# Side-chain substitutions in a minibinder against a DUF72 protein

The target is a DUF72 domain-containing protein from Acidobacteriota.

Target sequence: MQIKKTEQSAGGLYVGTSGWAYASWKPEFYPKAVPAKKFLEHYATRLNSCEVNYTFRALPSATQLENWLAAVGAPEFRFSFKAPQGITHFKRLKDCGEVLEAFLSSLEPVRQAGKIGCVLFQLPPNFKSDVERLRDFLSLPAMKRAGQIAFEFRNASWFCDEVYAVLQEYGVAVCIAESDDLETPESFTAPFSCYRLRMAGGYADAAVTAFAERFAALSKKREVYVYFKHEDEPTGPLAAEQMLIEARAL

Starting binder sequence: SEEEKRALERRIQEVMAERALARARAAADDDDDDDESSILLPAEDSNYDYEDDEEVQQLYHLFSLLL

The two are predicted to dock like this:
């Protein structure tokens, strides 16, 4: 066989959950003996990415980011970050240059470690499309240091060619979200992909296998980030682990 | 008014902080190592899915009416 089984050099598949610190994932994901302060260290032995959601409500300290980086260790791990509600929900992308600069600057320790996946701007459901506002936001000077950016739209008015053209111009992804309430049409506006898999109660084994096949193929050509919704049951992290194992075997 | 918007922003932050603290305390209480009991997780480590929180979503709705 002339082709290697693993294609990590040209792209990559990064799979995880929204957050990690859930005691209710014991004992199936976190062994009973693992104390909460060791959750991220254990998480990183099983999964290679996490969507940090703390940043939605507050900026992390440099000390805490350094602790996270130490806990995950391996160079393959990536942190994605949810943008602050002040940008997406309070200011709705308008007049937010200072908050955006503060947020992106706060991530510098993770960026310098080479462990940023993507930054997710999740918009509220009553925020209808405004292409000029989106363009003005993406043109802000701080965006030059943002790296891989994805938008999750919660209002269907954003799913249109005019919006996609702006996103393509800036190389920004549409976060392809799947949930009971909304399914984002698949669209490829950036050289990487971001998926949020958030069906309540999780996914059946066959669905996880189908995702693994699809994302394994896609990740040969581009970086792919996939995040499962947390649940009180450990269905999210176990599905993420199954997907990652199956995709790597392809 | 701007003051009303800021009051709603503070209330949303308060509810979010309450949810995060409750989750951090539940994680600490579940530890079975009695030589490090009572240690809370840093606030930055606590996670809560605010997207499914009905109270937070209702507060966002009220905020949107002031825009």
């Amino acid at each position: 066989m002339q082709i290697k089984k693993t294609e990590q050099s040209a792209g990559g598949l990064y799979v995880g959950t929204s957050g990690w610190a859930y005691a209710s994932w014991k004992p199936e994901f976190y062994p009973k003996a693992v104390p909460a302060k060791k959750f991220l260290e254990h998480y990183a032995t099983r999964l290679n990415s996490c969507e940090v959601n703390y940043t939605f409500r507050a900026l992390p300290s440099a000390t805490q980011l350094e602790n996270w980086l130490a806990a995950v260790g391996a160079p393959e791990f990536r942190f994605s970050f949810k943008a602050p509600q002040g940008i997406t929900h309070f200011k709705r992308l308008k007049d937010c240059g200072e908050v955006l600069e503060a947020f992106l600057s706060s991530l510098e320790p993770v960026r310098q470690a080479g462990k940023i996946g993507c930054v997710l701007f999740q918009l509220p459901p009553n925020f209808k499309s405004d292409v000029e506002r989106l363009r003005d936001f993406l043109s802000l000077p701080a965006m030059k240091r943002a790296g891989q950016i994805a938008f999750e739209f919660r209002n269907a008015s954003w799913f249109c060619d005019e919006v996609y053209a702006v996103l393509q111009e800036y190389g920004v992804a549409v976060c392809i979200a799947e949930s009971d309430d909304l399914e984002t049409p698949e669209s490829f506006t950036a050289p990487f992909s971001c998926y949020r898999l958030r069906m309540a109660g999780g996914y059946a084994d066959a669905a996880v296998t189908a995702f693994a096949e699809r994302f394994a193929a896609l990740s040969k050509k581009r970086e792919v980030y996939v995040y499962f919704k947390h649940e009180d049951e450990p269905t999210g992290p176990l599905a993420a682990e199954q997907m990652l194992i199956e995709a790597r075997a392809l | 008014s701007e003051e009303e918007k800021r009051a709603l922003e503070r209330r949303i932050q308060e509810v979010m902080a309450e949810r995060a603290l409750a989750r951090a305390r539940a994680a600490a209480d579940d530890d079975d190592d009695d030589d490090e009991s009572s240690i809370l997780l840093p606030a930055e480590d606590s996670n809560y899915d605010y997207e499914d929180d009905e109270e937070v979503q209702q507060l966002y709705h009220l905020f949107s009416l002031l825009l």

All structures and binding effects here are computed, and should be read as plausible estimates rather than measurements.

## A26E + E44R

The starting binder served as the first baseline, the best design so far. Its Ala26, in helix 1, had no steady target contact, while Glu44, in helix 2, lay against target Tyr54, Gln64 and Trp68 and hydrogen-bonded to Ser61.

Predicted binding was much weaker, with no reliable pose. Reversing the charge at the well-connected position 44 was the likelier cause.

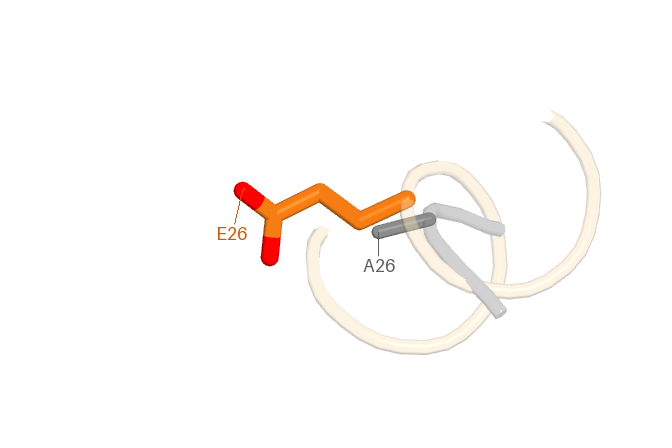
A26E overlaid on the baseline pose, with no target residue near enough to draw; close-ups show old side chains gray, new ones orange and target residues blue. Dashes in these pictures mark polar contacts in a single prediction; the text goes by what most predictions agree on, which may be fewer bonds.

## E9D + D45N

Binder Glu9, in helix 1, rested on target Phe90. Asp45, in helix 2, touched target Trp20 and hydrogen-bonded to Gln64 and Trp68.

Although both substitutions were conservative, predicted binding weakened sharply and the placement became uncertain. Either lost reach at position 9 or lost charge at 45 could have been responsible.

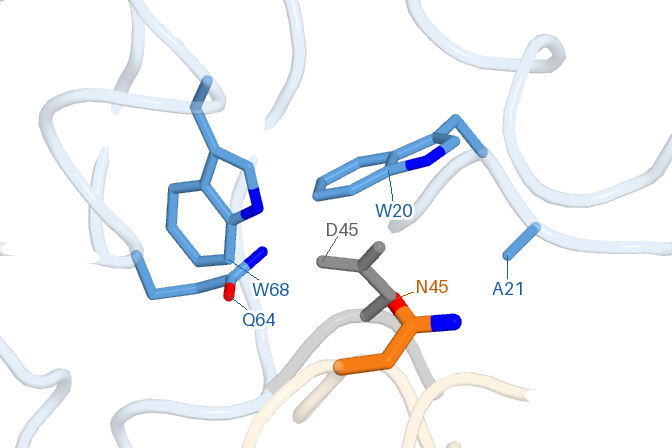
D45N overlaid on the baseline pose, near target Trp20, Gln64 and Trp68.

## D52E + F63A

Asp52, in the binder's loop between helices 2 and 3, formed a salt bridge with target Lys229. Phe63, in helix 3, packed against target Phe90.

The design was predicted to bind far more weakly and had no dependable pose. Alanine cannot replace an aromatic ring's packing, though the longer acid may also have fitted poorly.

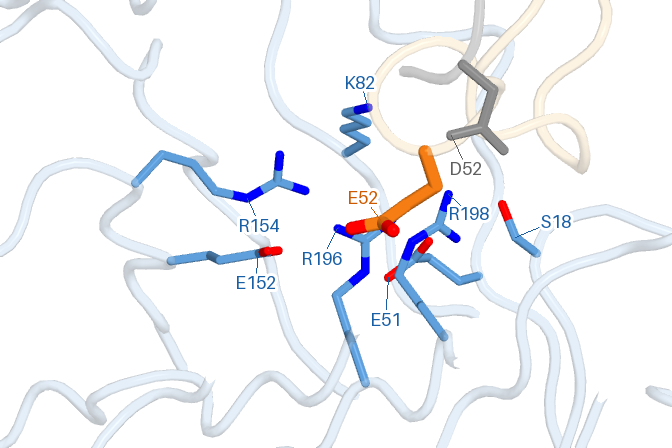
D52E overlaid on the baseline pose, near target Lys82, Arg154, Arg196 and Arg198.

## Y60T + S64N

In helix 3, binder Tyr60 lay against target Phe56, His89 and Phe90 and hydrogen-bonded to Gln85. Ser64 hydrogen-bonded to target Asn126.

Much weaker predicted binding followed, without a credible complex. Threonine was probably too small to cover this aromatic patch, but its effect was not separated from that of Asn64.

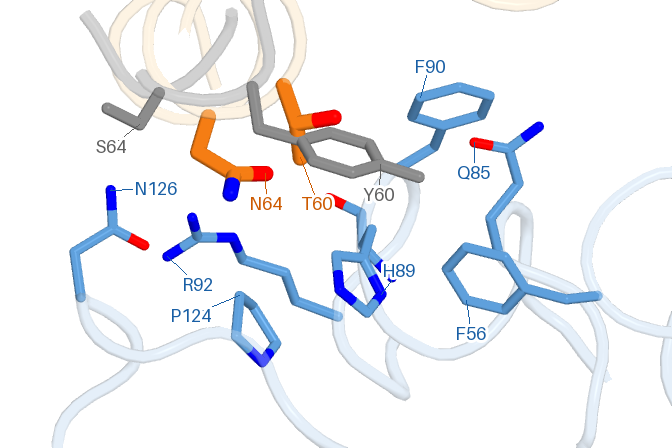
Y60T + S64N overlaid on the baseline pose, near target Phe56, His89, Phe90 and Asn126.

## M16S + E36D

Binder Met16, in helix 1, packed against target Phe56, Arg57 and Gln85, whereas Glu36, in helix 2, only grazed target Lys37.

Predicted binding fell steeply, and no pose could be trusted. Losing methionine's long, nonpolar side chain seemed more consequential than shortening a peripheral acid.

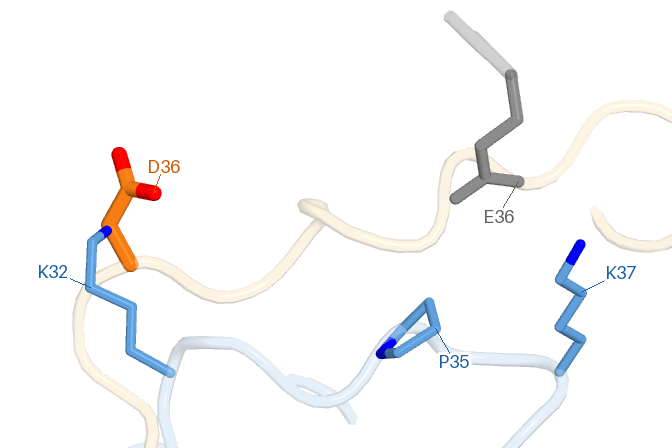
E36D overlaid on the baseline pose, near target Lys32, Pro35 and Lys37.

## S46Y + Y48T

In the binder's loop, Ser46 hydrogen-bonded to target Arg57, and Tyr48 brushed target Tyr22 and Asn53.

This pair also made predicted binding far weaker and left the docking unresolved. A ring at position 46 may have crowded the loop, or the ring at 48 may have mattered more than its light contacts suggested.

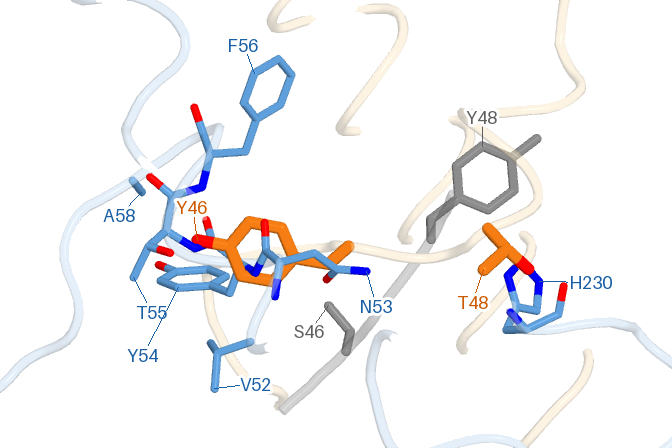
S46Y + Y48T overlaid on the baseline pose, near target Asn53, Tyr54 and Phe56.

## M16Q + P42F

Binder Met16 sat against target Phe56, Arg57 and Gln85, and Pro42, in helix 2, touched target Gln64.

The prediction was for much weaker binding, with no settled pose. Glutamine approaches methionine in length but is polar, so this second replacement hinted that position 16 needed nonpolar character.

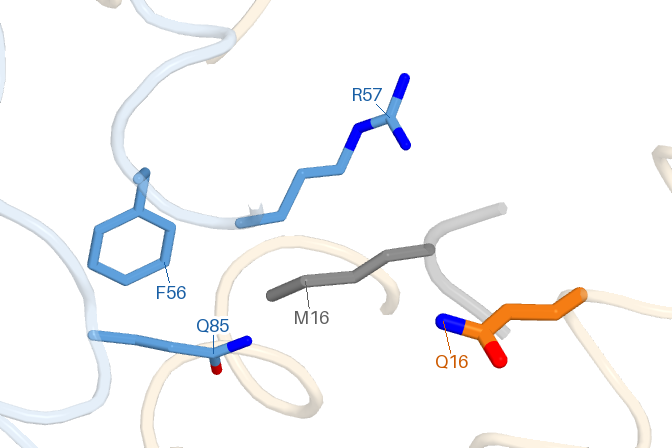
M16Q overlaid on the baseline pose, near target Phe56, Arg57 and Gln85.

## E9F + E44R

Binder Glu9 contacted target Phe90, and Glu44 contacted target Tyr54, Ser61, Gln64 and Trp68.

Predicted binding was again far weaker, and the binder could not be placed reliably. Arg44 had now accompanied two large losses, suggesting that a long cation suited this site poorly. Phe9 could not be judged separately.

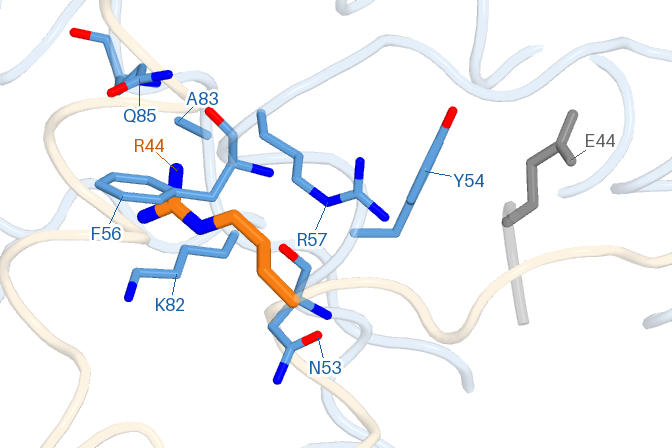
E44R overlaid on the baseline pose, near target Tyr54, Phe56, Arg57 and Lys82.

## S46A + Y50F

Binder loop residues Ser46 and Tyr50 both hydrogen-bonded to target Arg57, and Tyr50 also packed against it. Each substitution removed a hydroxyl group.

Predicted binding became stronger, and this design became the baseline. Ala46 bonded to target Arg57 through its backbone, while Phe50 only skimmed that residue. Binder Asn47 gained contact with target Val52, and binder Tyr48 packed against target Ala21 and hydrogen-bonded to its backbone, although some contacts elsewhere disappeared. Removing the hydroxyls may have let the loop settle better, but neither substitution was tested alone.

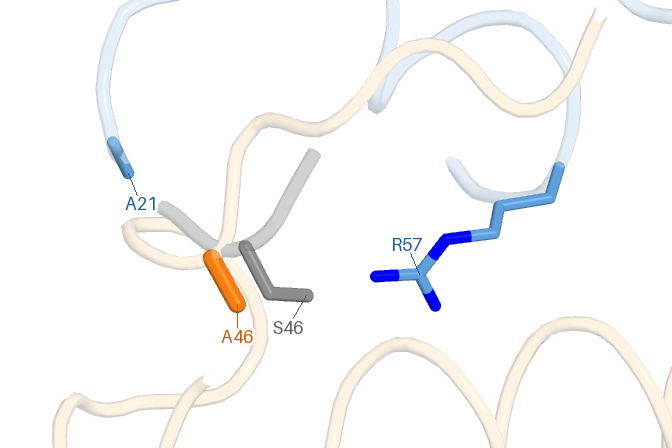
S46A with target Ala21 and Arg57.

## A43M + D49E

On the new baseline, binder Ala43, in helix 2, lightly touched target Tyr54 and Arg57. Loop residue Asp49 packed against target Ser18, Asn53 and His230, formed a salt bridge with Arg198, and bonded through its own backbone to target Tyr22.

Binding was predicted to be much weaker, with no convincing pose. Both replacements were larger, so either could have crowded a close fit.

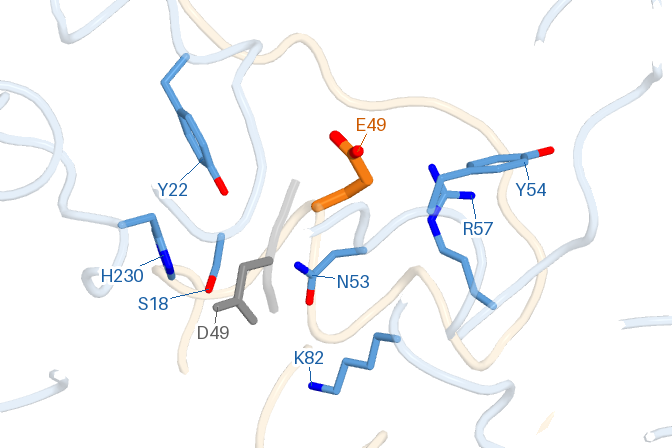
D49E overlaid on the baseline pose, near target Ser18, Tyr22, Asn53 and His230.

## E44F + E51D

Binder Glu44 touched target Tyr54 and Gln64 and hydrogen-bonded to Ser61. Glu51, in the binder's loop, formed salt bridges with target Lys82, Arg154, Arg196 and Arg198 and hydrogen-bonded to Gln122, close to the like-charged Glu152.

Predicted binding weakened. Phe44 lay against target Ala21 and Ala36 instead, while Asp51 kept most of its partners but lost target Arg154. The shorter acid may not have spanned the basic cluster, and the ring could not replace glutamate's hydrogen bond.

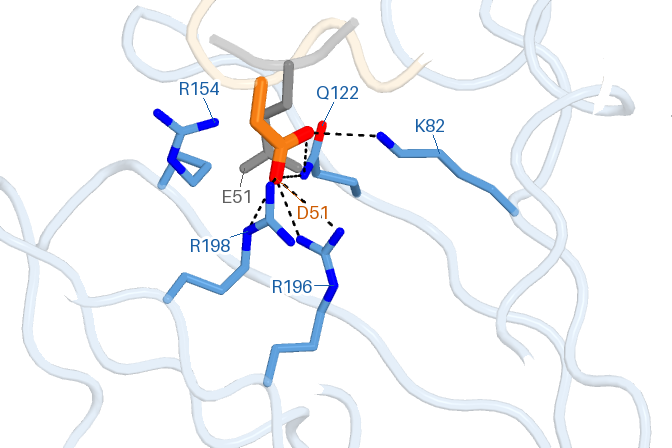
E51D with target Lys82, Gln122, Arg154, Arg196 and Arg198.

## N47G + Y48L

Binder Asn47 packed against target Trp20 and Val52, bonded backbone to backbone with Trp20, and hydrogen-bonded to the backbone of Asn53 and Tyr54. Binder Tyr48 lay against target Ala21 and Tyr22 and bonded to the Ala21 backbone.

The result was weaker predicted binding. Gly47 made only a backbone hydrogen bond to target Tyr22, and Leu48 merely brushed target Tyr22 and Asn53. The loop had probably lost polar anchoring at both positions.

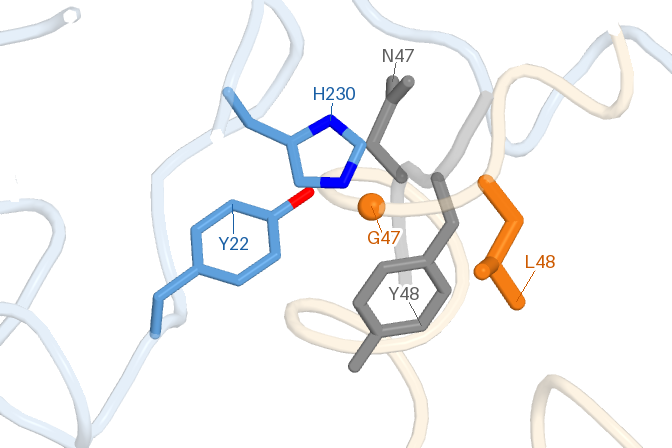
N47G + Y48L with target Tyr22 and His230, the old binder overlaid on the new pose.

## R23P + N47G

Binder Arg23, in helix 1, packed against target Tyr22 and formed a salt bridge with Asp232. Binder Asn47 engaged target Trp20 and Val52 through Tyr54.

This design, too, was predicted to bind more weakly. Pro23 had no steady contact, and Gly47 again bonded only to target Tyr22. The repetition suggested that position 47 needed a side chain, although proline also removed a salt bridge and may have distorted the helix.

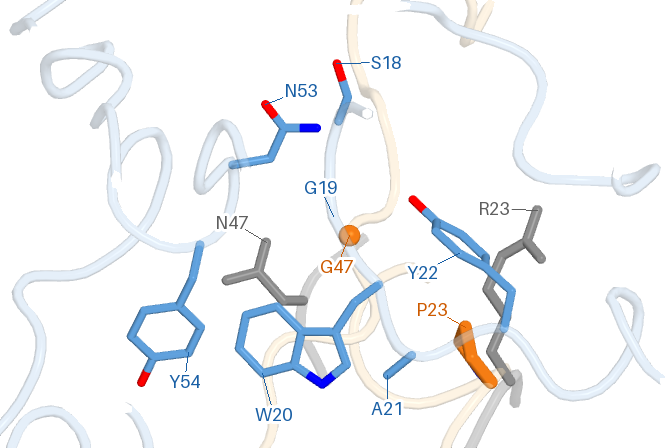
R23P + N47G with target Trp20, Tyr22, Asn53 and Tyr54.

## E36A + E51K

Binder Glu36 had no persistent contact in this baseline, whereas binder Glu51 paired with target Lys82, Arg154, Arg196 and Arg198.

Predicted binding dropped greatly, leaving no trustworthy pose. Lysine would bring a positive charge into a basic cluster, making repulsion the likely explanation.

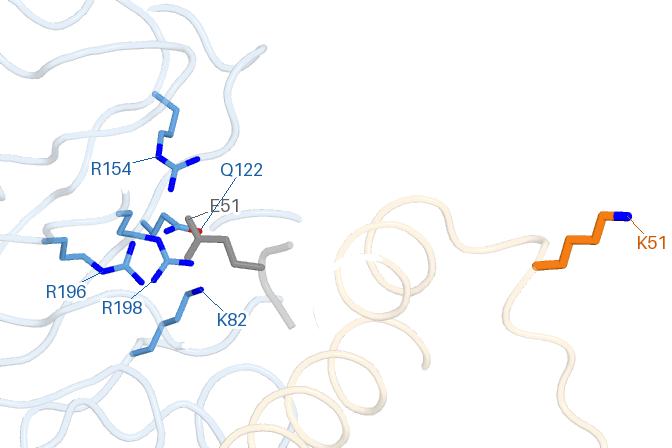
E51K overlaid on the baseline pose, near target Lys82, Arg154, Arg196 and Arg198.

## L41Y + Y60W

Binder Leu41, in helix 2, rested on target Ala36. Tyr60 covered target Phe56, His89 and Phe90 and hydrogen-bonded to Gln85.

With the larger side chains, predicted binding was weaker. Tyr41 found no steady partner, and Trp60 lost target Phe90 while keeping the other contacts. Extra bulk apparently fitted less well at one or both sites.

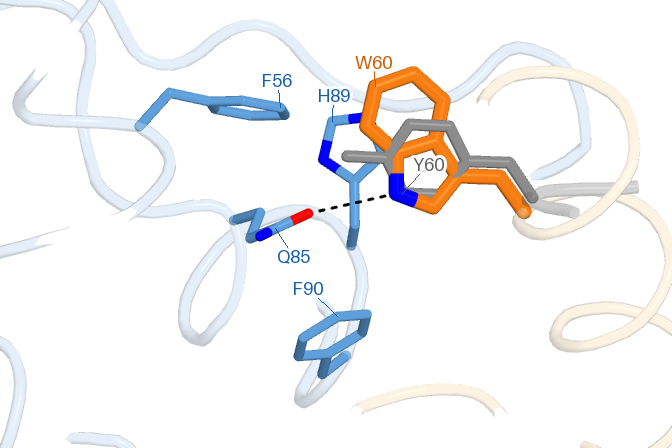
Y60W with target Phe56, Gln85, His89 and Phe90.

## D45E + Y60F

Binder Asp45 hydrogen-bonded to target Trp68, while Tyr60 bonded to target Gln85 beside the aromatic patch.

Predicted binding was essentially unchanged, so the baseline was retained. Glu45 touched target Gln64 instead. Phe60 lost the hydrogen bond but packed against target Phe56, Gln85, His89 and Phe90. Unless the substitutions offset each other, the ring at position 60 mattered more than its hydroxyl.

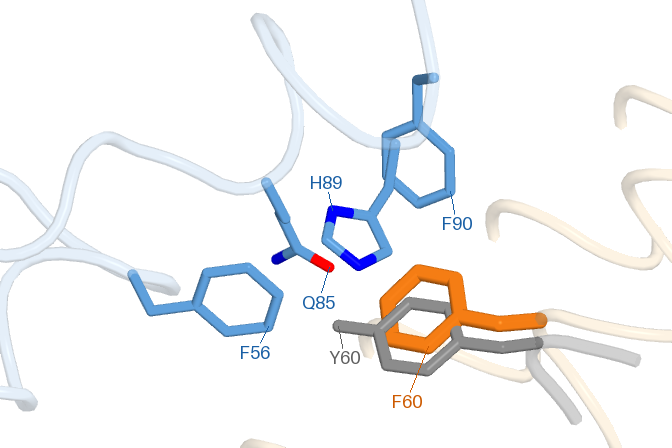
Y60F with target Phe56, Gln85, His89 and Phe90.

## E44D + S64D

Binder Glu44 contacted target Tyr54, Ser61 and Gln64, and binder Ser64 hydrogen-bonded to target Asn126.

The pair weakened predicted binding. Asp64 kept its hydrogen bond and added a salt bridge with target Arg92, but Asp44 only grazed target Ala21. Binder Asn47 and Tyr48 also each lost a bond to the target backbone. Shortening residue 44 may have unsettled the neighboring loop, outweighing the new charge pair.

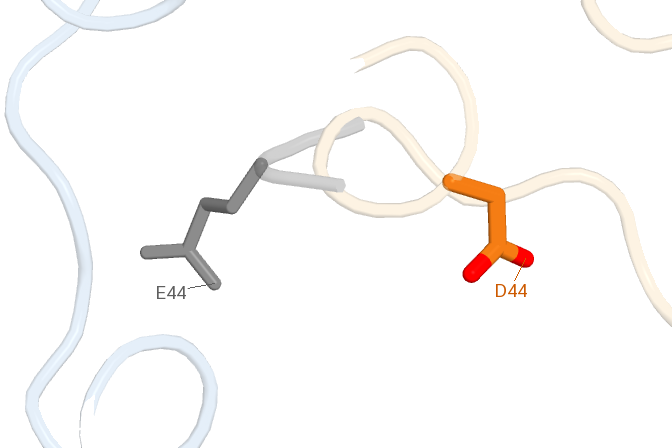
E44D, the old binder overlaid on the new pose, with no target residue near enough to draw.

## P42F + N47D

Binder Pro42 had no steady contact in this baseline. Asn47 lay against target Trp20 and Val52 and bonded to the backbone of Trp20, Asn53 and Tyr54.

Predicted binding strengthened, and both substitutions were carried forward. Phe42 packed against target Ala36 and Lys37. Asp47 preserved asparagine's contacts, added packing with target Gly19, Asn53 and Tyr54, and bonded backbone to backbone with Ala21. Binder Asp45 also gained a hydrogen bond to target Asn67.

A carboxylate readily accepts hydrogen bonds from backbone amides, and the ring supplied new packing, so either could have helped. The earlier loss with M16Q + P42F now seemed more attributable to Gln16, although that design had a different baseline.

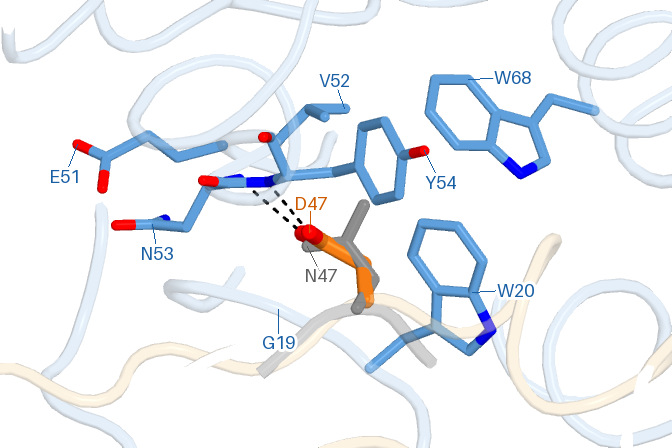
N47D with target Gly19, Trp20, Val52, Asn53 and Tyr54.

## What the target wants from a binder

The best design overall combined P42F + S46A + N47D + Y50F. Its modelled interface was confident, and its predicted binding was much stronger than that of the starting binder.

Final binder sequence: SEEEKRALERRIQEVMAERALARARAAADDDDDDDESSILLFAEDADYDFEDDEEVQQLYHLFSLLL

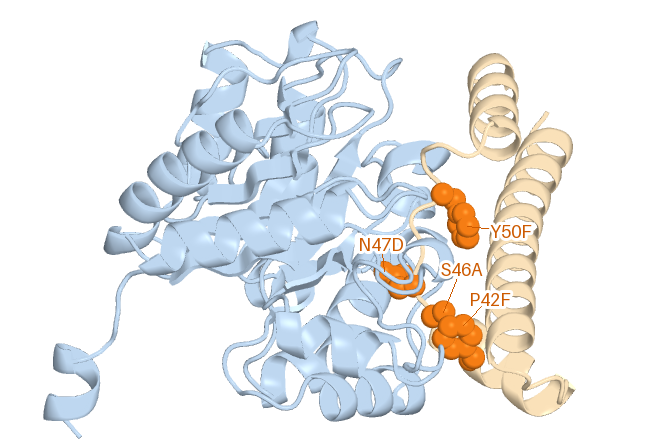
The final complex, with the target pale blue, the binder pale orange and the substituted side chains as orange spheres.

Because substitutions came in pairs, preferences at single positions remained inferences. The predictions favored a closely fitted, acidic binder loop: Asp47 against the target backbone around Trp20 and Asn53, Tyr48 beside target Ala21, and Asp49, Glu51 and Asp52 facing basic residues, including target Arg154, Arg198 and Lys229. Alanine at 46 with phenylalanine at 50 suited this loop.

Over the target's Phe56, His89 and Phe90, they favored nonpolar packing from binder Met16, Phe63 and a tyrosine or phenylalanine at 60. In helix 2, they favored glutamate at 44, an acid at 45 and, alongside Asp47, phenylalanine at 42.

The changes to avoid, judging by weaker predicted binding, were positive charge at binder positions 44 or 51, shorter acids at those positions, polar residues at 16, glycine at 47, and a much smaller or larger side chain at 60.